The target was a STAS domain-containing protein from Succinimonas, possibly just one domain of it.

Target sequence: MDITITENDTHTLMAVSGRIDAITSPDLDAKFNEYHENARKKAAKLPVVLDLSQAEYISSAGLRSVLKMAKTCNAEKNRLLICGIQPLVYEVFRISGFVSILTIVNTREDALAML

Starting nanobody sequence: QVQLQESGGGLVQAGGSLRLSCAASGRGTKIERMGWYRQAPGKERELVATIDRDGSTKYADSVRGRFTIARDNAKNTVYLQMNSLNPEDTAVYYCNAYAKDREYFIYRAYWGQGTQVTVSS

The two are predicted to dock like this:
């Protein structure tokens, strides 16, 4: 699993590739927490775009990590947009019952256009 | 699932005005952002203006001060008032909207068929 964080003037892009499972989700948690702590110090509440277009698998542990990210962003009144979810990965989100409380966008382009 | 219908295009002399309208219909009528893009022959489609549900607007630099975007949330309709038109404004104008599908809870872009605006010298 690889995680890339790119920061700019309008948003933070987190791109995740590979598998988000019980083995790899702690790395996702750690990477987001590091980013979030640094952003809070800067008093910069830029939207976060989580691009899952290269994430080919998500387990229940991976989904819990994404939900923690969403709760953290919501608590700071910061936007989290999740985009590019592959069809089979989307089924994990759908079955969880949390899709209605997440901001899921079809593509990265559409997510960026919604900022 | 969302359908967008543009109207108001046509031929106008330079210095003239046109008002474009775009009505959104169909499922997923809770539309977050509406806007206008345009595409001249041989050029890339470019943003003209957007308006969010709360009334916040953005304009391309090339149209700022000449064009005004407005929105009627009750009718799911967006308008573009185009003043001081010049030949460089000649293009097909496309209505655009971002809406959440109520069944799948995914935001996606929807596009109209486009309306031709031609500004003669």

Nothing here was measured at the bench: the structures and all effects on binding were computed.

We begin with F105L, in the nanobody's CDR3, numbering straight along each chain. Phe105 rested against Val99 and Ser100 in a target helix. The swap was predicted to be neutral. Leucine kept Val99 but lost Ser100, suggesting that a smaller hydrophobic group could suffice here. The starting sequence remained the working design, the one on which further swaps were built.

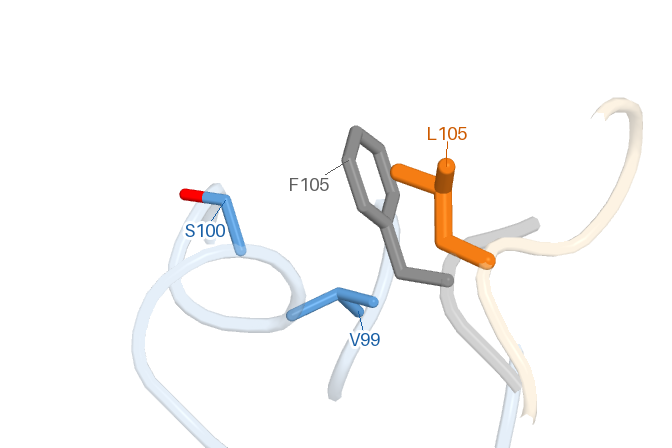
F105L beside target Val99 and Ser100, with the old side chain gray, the new one orange and the target's residues blue. Each close-up shows one of several predicted models, with close polar atoms joined by dashes; the description keeps to bonds found in a majority of the models.

Next came Y98F+Y104I, both in CDR3. Tyr98 lay against the target's helical Asp110, Ala113 and Met114, while Tyr104 touched target Tyr90 and hydrogen-bonded to it through its own backbone. The predicted effect was positive, and this became the working design. Phe98 kept Ala113 and Met114, and Ile104 kept only the backbone bond. Binder Arg33 and Lys58 lost their hydrogen bonds to the backbone of target Leu115. This design alone could not apportion the credit.

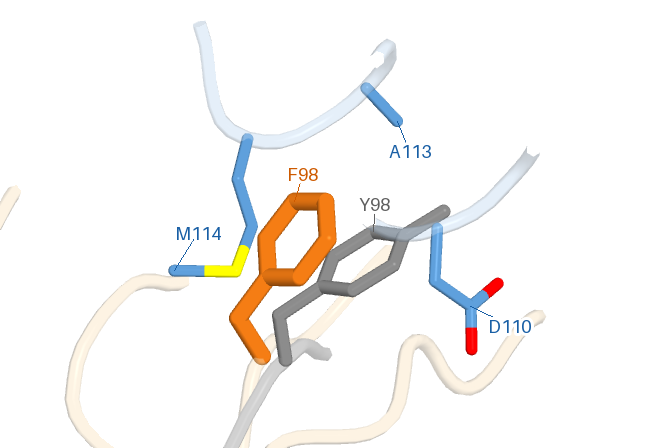
Y98F with target Asp110, Ala113 and Met114.

Y107D replaced a CDR3 tyrosine that touched target Thr103, Ile104, Val105 and Met114, and paired backbone to backbone with target Ile104 and Asn106. It was predicted to be strongly deleterious and was dropped. No reliable bound structure emerged. Aspartate probably put a charge on a largely nonpolar surface, and it is also poorly suited to strand-like pairing.

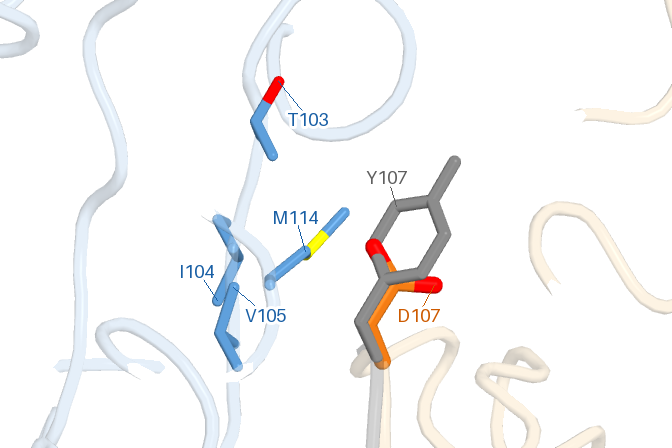
Y107D with target Thr103, Ile104, Val105 and Met114.

F98Y returned a hydroxyl to the ring that sat on target Ala113 and Met114. The predicted effect was negative, so Phe98 stayed. Tyrosine regained target Asp110, and the bonds from binder Arg33 and Lys58 to target Leu115 reappeared, although binder Ala109 stopped packing against Asp110. Restoring contacts was evidently not enough. This comparison isolated the benefit of phenylalanine, perhaps because a hydroxyl is costly to shield from water here.

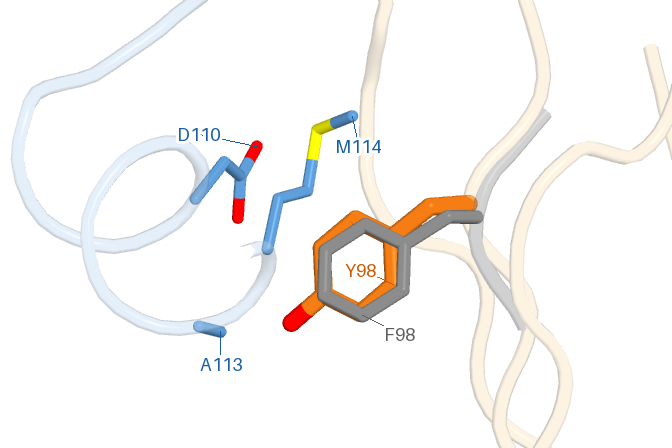
F98Y with target Asp110, Ala113 and Met114.

With I106S we turn to a CDR3 isoleucine nestled against target Tyr90, Val105 and Asn106. A large negative effect was predicted, and isoleucine was kept. Serine touched target Ile104 and Val105 instead, and the backbone bond to Tyr90 shifted from binder Ile104 to Phe105. A small polar side chain probably could not fill the space beside that aromatic ring.

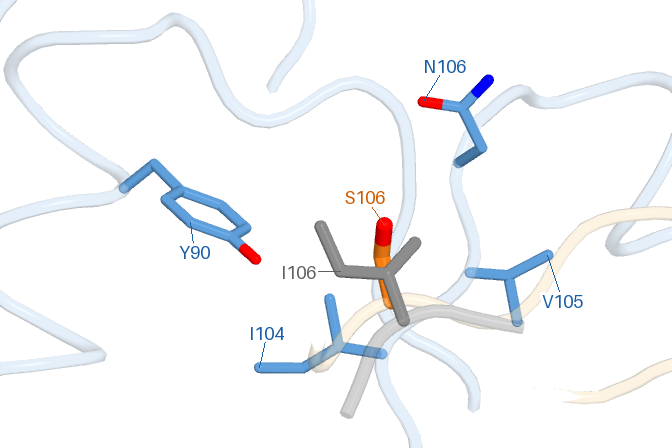
I106S with target Tyr90, Ile104, Val105 and Asn106.

F98E+I106V changed both the ring on target Ala113 and Met114 and the isoleucine against target Tyr90, Val105 and Asn106. The pair was predicted to be highly deleterious and was discarded. The complex could not be modelled with confidence. A negative charge near target Asp110 might have been responsible, as might the carbon lost at binder position 106.

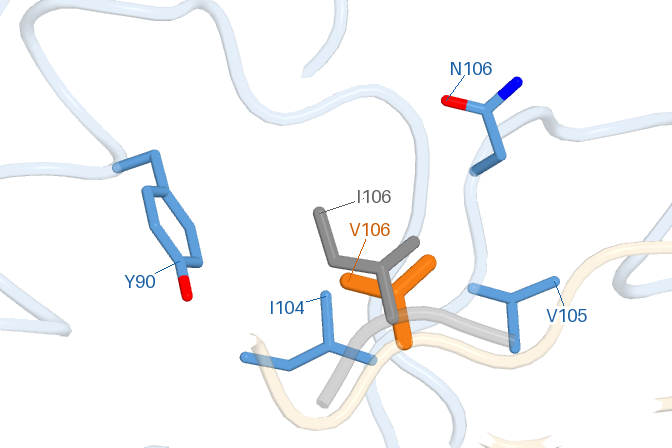
I106V, laid onto the earlier design's pose, with target Tyr90, Ile104, Val105 and Asn106.

In I104K+I106F, both residues being replaced met target Tyr90: binder Ile104 through its backbone, and Ile106 through packing that extended to target Val105 and Asn106. The predicted effect was strongly negative, leaving the working design unchanged. The binding arrangement was uncertain, so crowding by the new ring and an awkwardly placed lysine were both only possibilities.

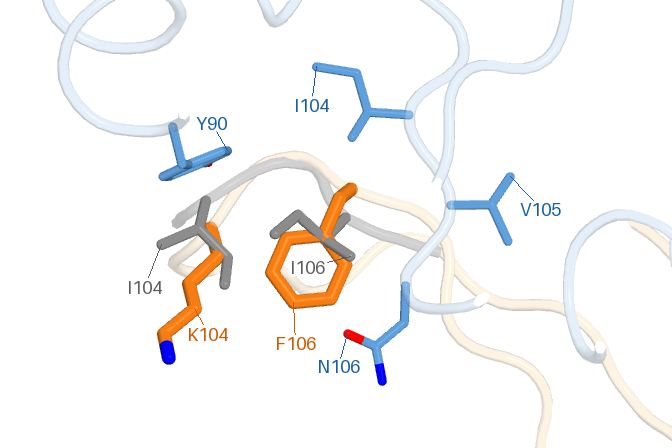
I106F and I104K with target Tyr90, Ile104, Val105 and Asn106.

Then came F98R+R108L. Phe98 covered target Ala113 and Met114, and Arg108, also in CDR3, leaned on Asn106 in a target loop. This design was set aside, its swaps predicted to be severely deleterious. No trustworthy complex resulted. It had put a charge on a nonpolar patch and a hydrophobic group beside a polar amide, and either mismatch could have mattered.

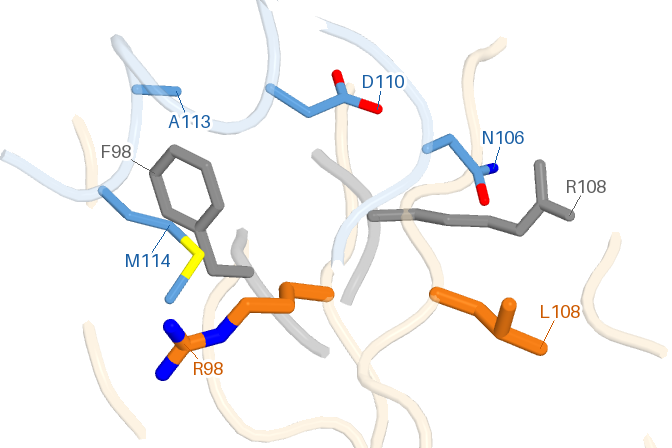
F98R and R108L with target Asn106, Asp110, Ala113 and Met114.

I106T+A109M altered the isoleucine on target Tyr90, Val105 and Asn106, along with a CDR3 alanine that touched target Asp110 and bonded to it through its backbone. Here the predicted effect was large and negative, and neither swap was retained. The nanobody's placement was unresolved. Threonine's polarity would fit the serine result, but methionine's part remained unknown.

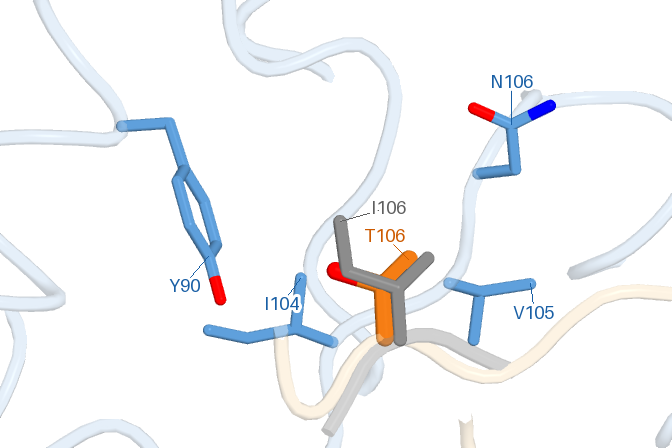
I106T with target Tyr90, Ile104, Val105 and Asn106.

Y107I revisited the tyrosine spanning target Thr103, Ile104, Val105 and Met114. It was predicted to be beneficial and joined the working design. Isoleucine preserved the backbone pairing with target Ile104 and Asn106, while its side chain touched only Val105 and Met114. Binder Ile106 lost its contact with target Val105. Unlike aspartate, isoleucine is hydrophobic and favors extended strands, which plausibly suited the edge of the target's sheet.

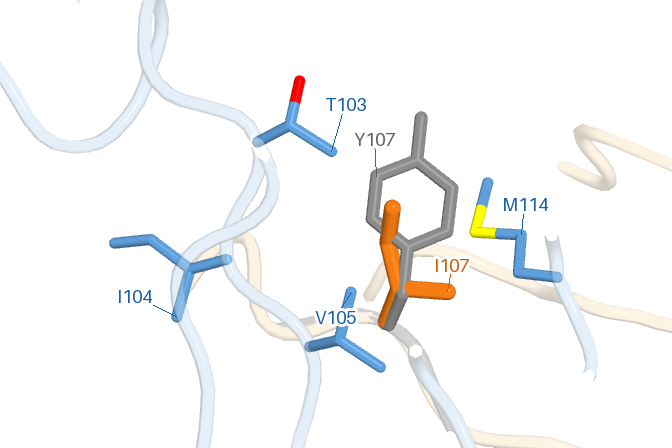
Y107I with target Thr103, Ile104, Val105 and Met114.

F105W+R108E took on the phenylalanine over target Val99 and Ser100 and the arginine beside target Asn106. The prediction was for a deleterious effect, so both original residues stayed. Tryptophan held the same partners, and glutamate even added a hydrogen bond to Asn106. The contacts did not explain the setback, although extra bulk or the reversed charge might have contributed.

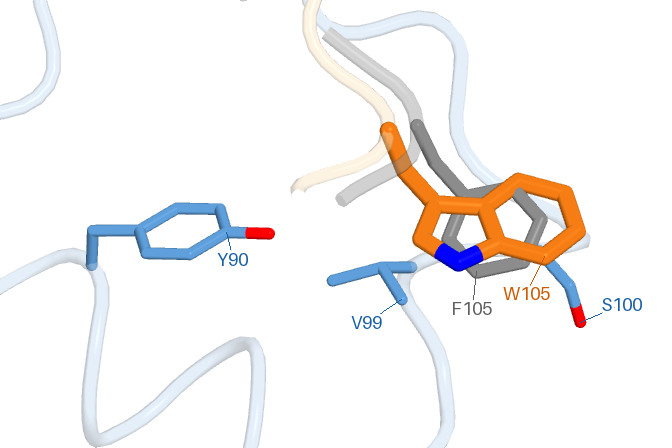
F105W with target Tyr90, Val99 and Ser100.

For I104T+A109L, binder Ile104 by now both touched and backbone-bonded to target Tyr90, and Ala109 did the same with target Asp110. Together the swaps were predicted to be beneficial, and both were carried forward. Thr104 kept just the backbone bond, while Leu109 kept both interactions. Threonine may have suited an exposed position, or leucine may have covered more of the helix, but neither was tested alone.

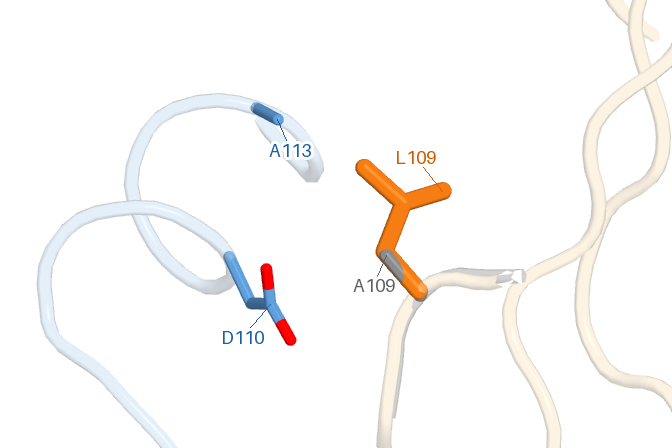
A109L with target Asp110 and Ala113.

L109F placed a ring where leucine had touched target Asp110 and bonded to it through the backbone. The predicted effect was negative, and leucine remained. Phenylalanine made the same contacts, so these offered no explanation. Perhaps a rigid ring fitted the helix surface less comfortably.

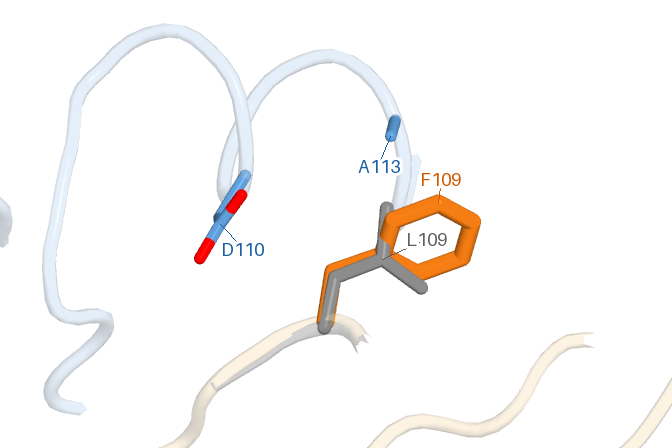
L109F with target Asp110 and Ala113.

T104P concerned the threonine whose one link to the target was its backbone bond to Tyr90. This swap was predicted to be deleterious and was not adopted. Proline lay against Tyr90, the backbone bond passed to binder Phe105, and binder Ile106 regained target Val105. Proline lacks a backbone NH and restricts the chain, so it may have forced a less favorable loop shape.

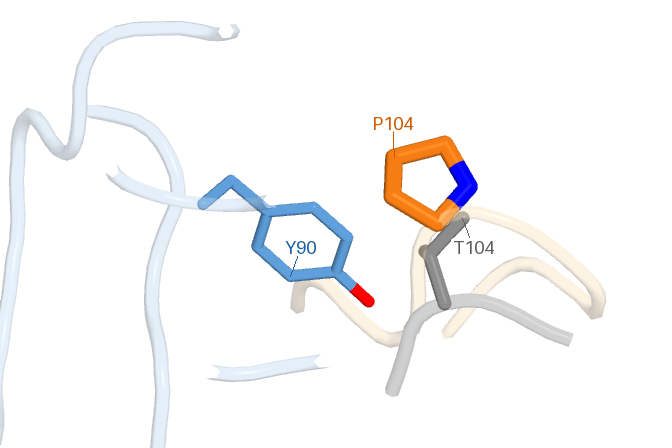
T104P with target Tyr90.

T104I+L109W changed two backbone-bonding residues, Thr104 at target Tyr90 and Leu109, which also rested on target Asp110. The predicted effect was sharply negative, and the working design stood. No dependable bound arrangement was found. Because isoleucine had been tolerated at binder position 104 earlier, tryptophan's bulk was the likelier culprit, though it was not isolated.

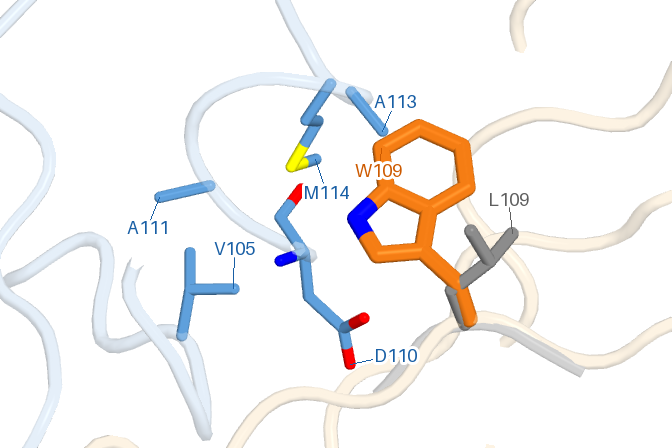
L109W, laid onto the earlier design's pose, with target Val105, Asp110, Ala111, Ala113 and Met114.

R33K took us to CDR1, where Arg33 now hydrogen-bonded to the backbone of target Met114. The outcome was predicted to be neutral, and arginine was retained. Lysine bonded to the backbones of both Met114 and Leu115, and binder Phe98 picked up target Asp110. Either positively charged side chain seemed able to serve the end of the target's chain.

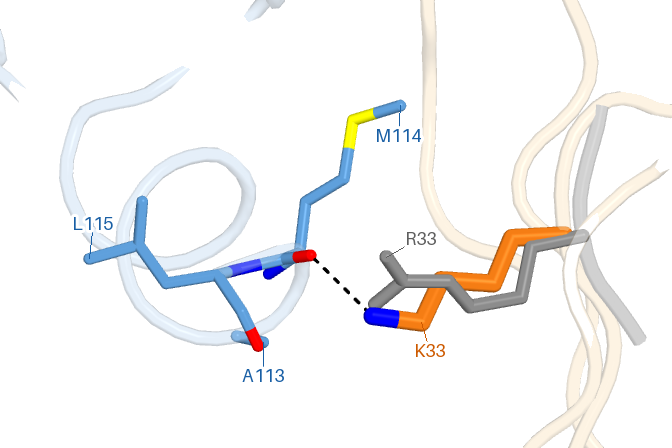
R33K with target Ala113, Met114 and Leu115.

F98I+F105Y replaced two phenylalanines, the first on target Ala113 and Met114, the second on target Val99 and Ser100. A negative effect was predicted, and both were left in place. Ile98 reached only Met114, whereas Tyr105 kept both partners. Reduced coverage of the helix or the added hydroxyl could each have been responsible.

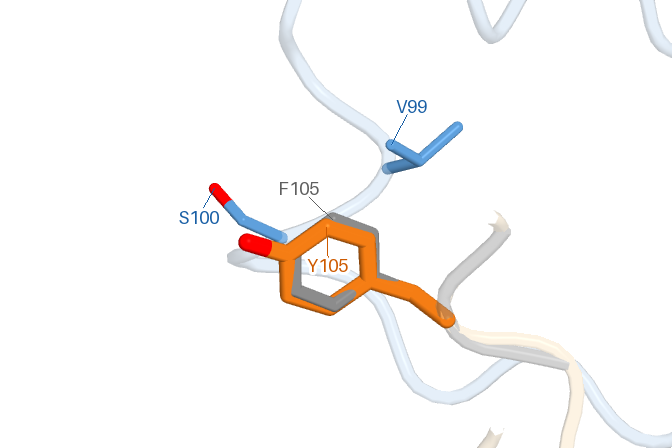
F105Y with target Val99 and Ser100.

The best design overall therefore carried Y98F+Y104T+Y107I+A109L. Its interface was modelled with confidence, and together these swaps were predicted to be strongly beneficial relative to the start.

Final nanobody sequence: QVQLQESGGGLVQAGGSLRLSCAASGRGTKIERMGWYRQAPGKERELVATIDRDGSTKYADSVRGRFTIARDNAKNTVYLQMNSLNPEDTAVYYCNAFAKDRETFIIRLYWGQGTQVTVSS

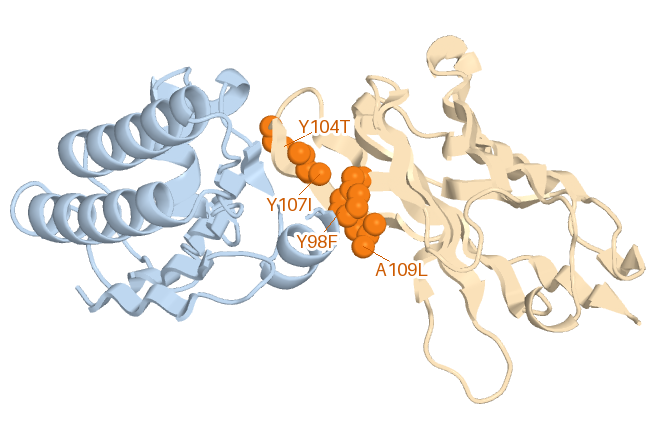
The whole final complex, with the target pale blue, the binder pale orange and the side chains that differ from the start as orange spheres.

So what did this target want? The predictions favored a CDR3 that paired its backbone with target Ile104 and Asn106 and presented hydrophobic side chains around that pairing. At binder position 107 they preferred isoleucine, against target Val105 and Met114. At 106 they favored keeping isoleucine against target Tyr90, since every design that replaced it fell far behind, although only serine was tested alone. Phenylalanine was the choice at 98, over target Ala113 and Met114, and leucine served at 109, beside target Asp110.

Around that core, the predictions accepted phenylalanine or leucine at binder position 105 and arginine or lysine at 33. Position 104 did well with threonine and a backbone bond to target Tyr90, and nothing tried improved on Arg108 beside target Asn106.

They argued against aspartate at binder position 107, serine at 106, tyrosine at 98, proline at 104 and large rings at 109, and more tentatively against charge at 98. Extra hydrogen bonds did not reliably help; the predictions more often favored a nonpolar side chain of the appropriate size and shape.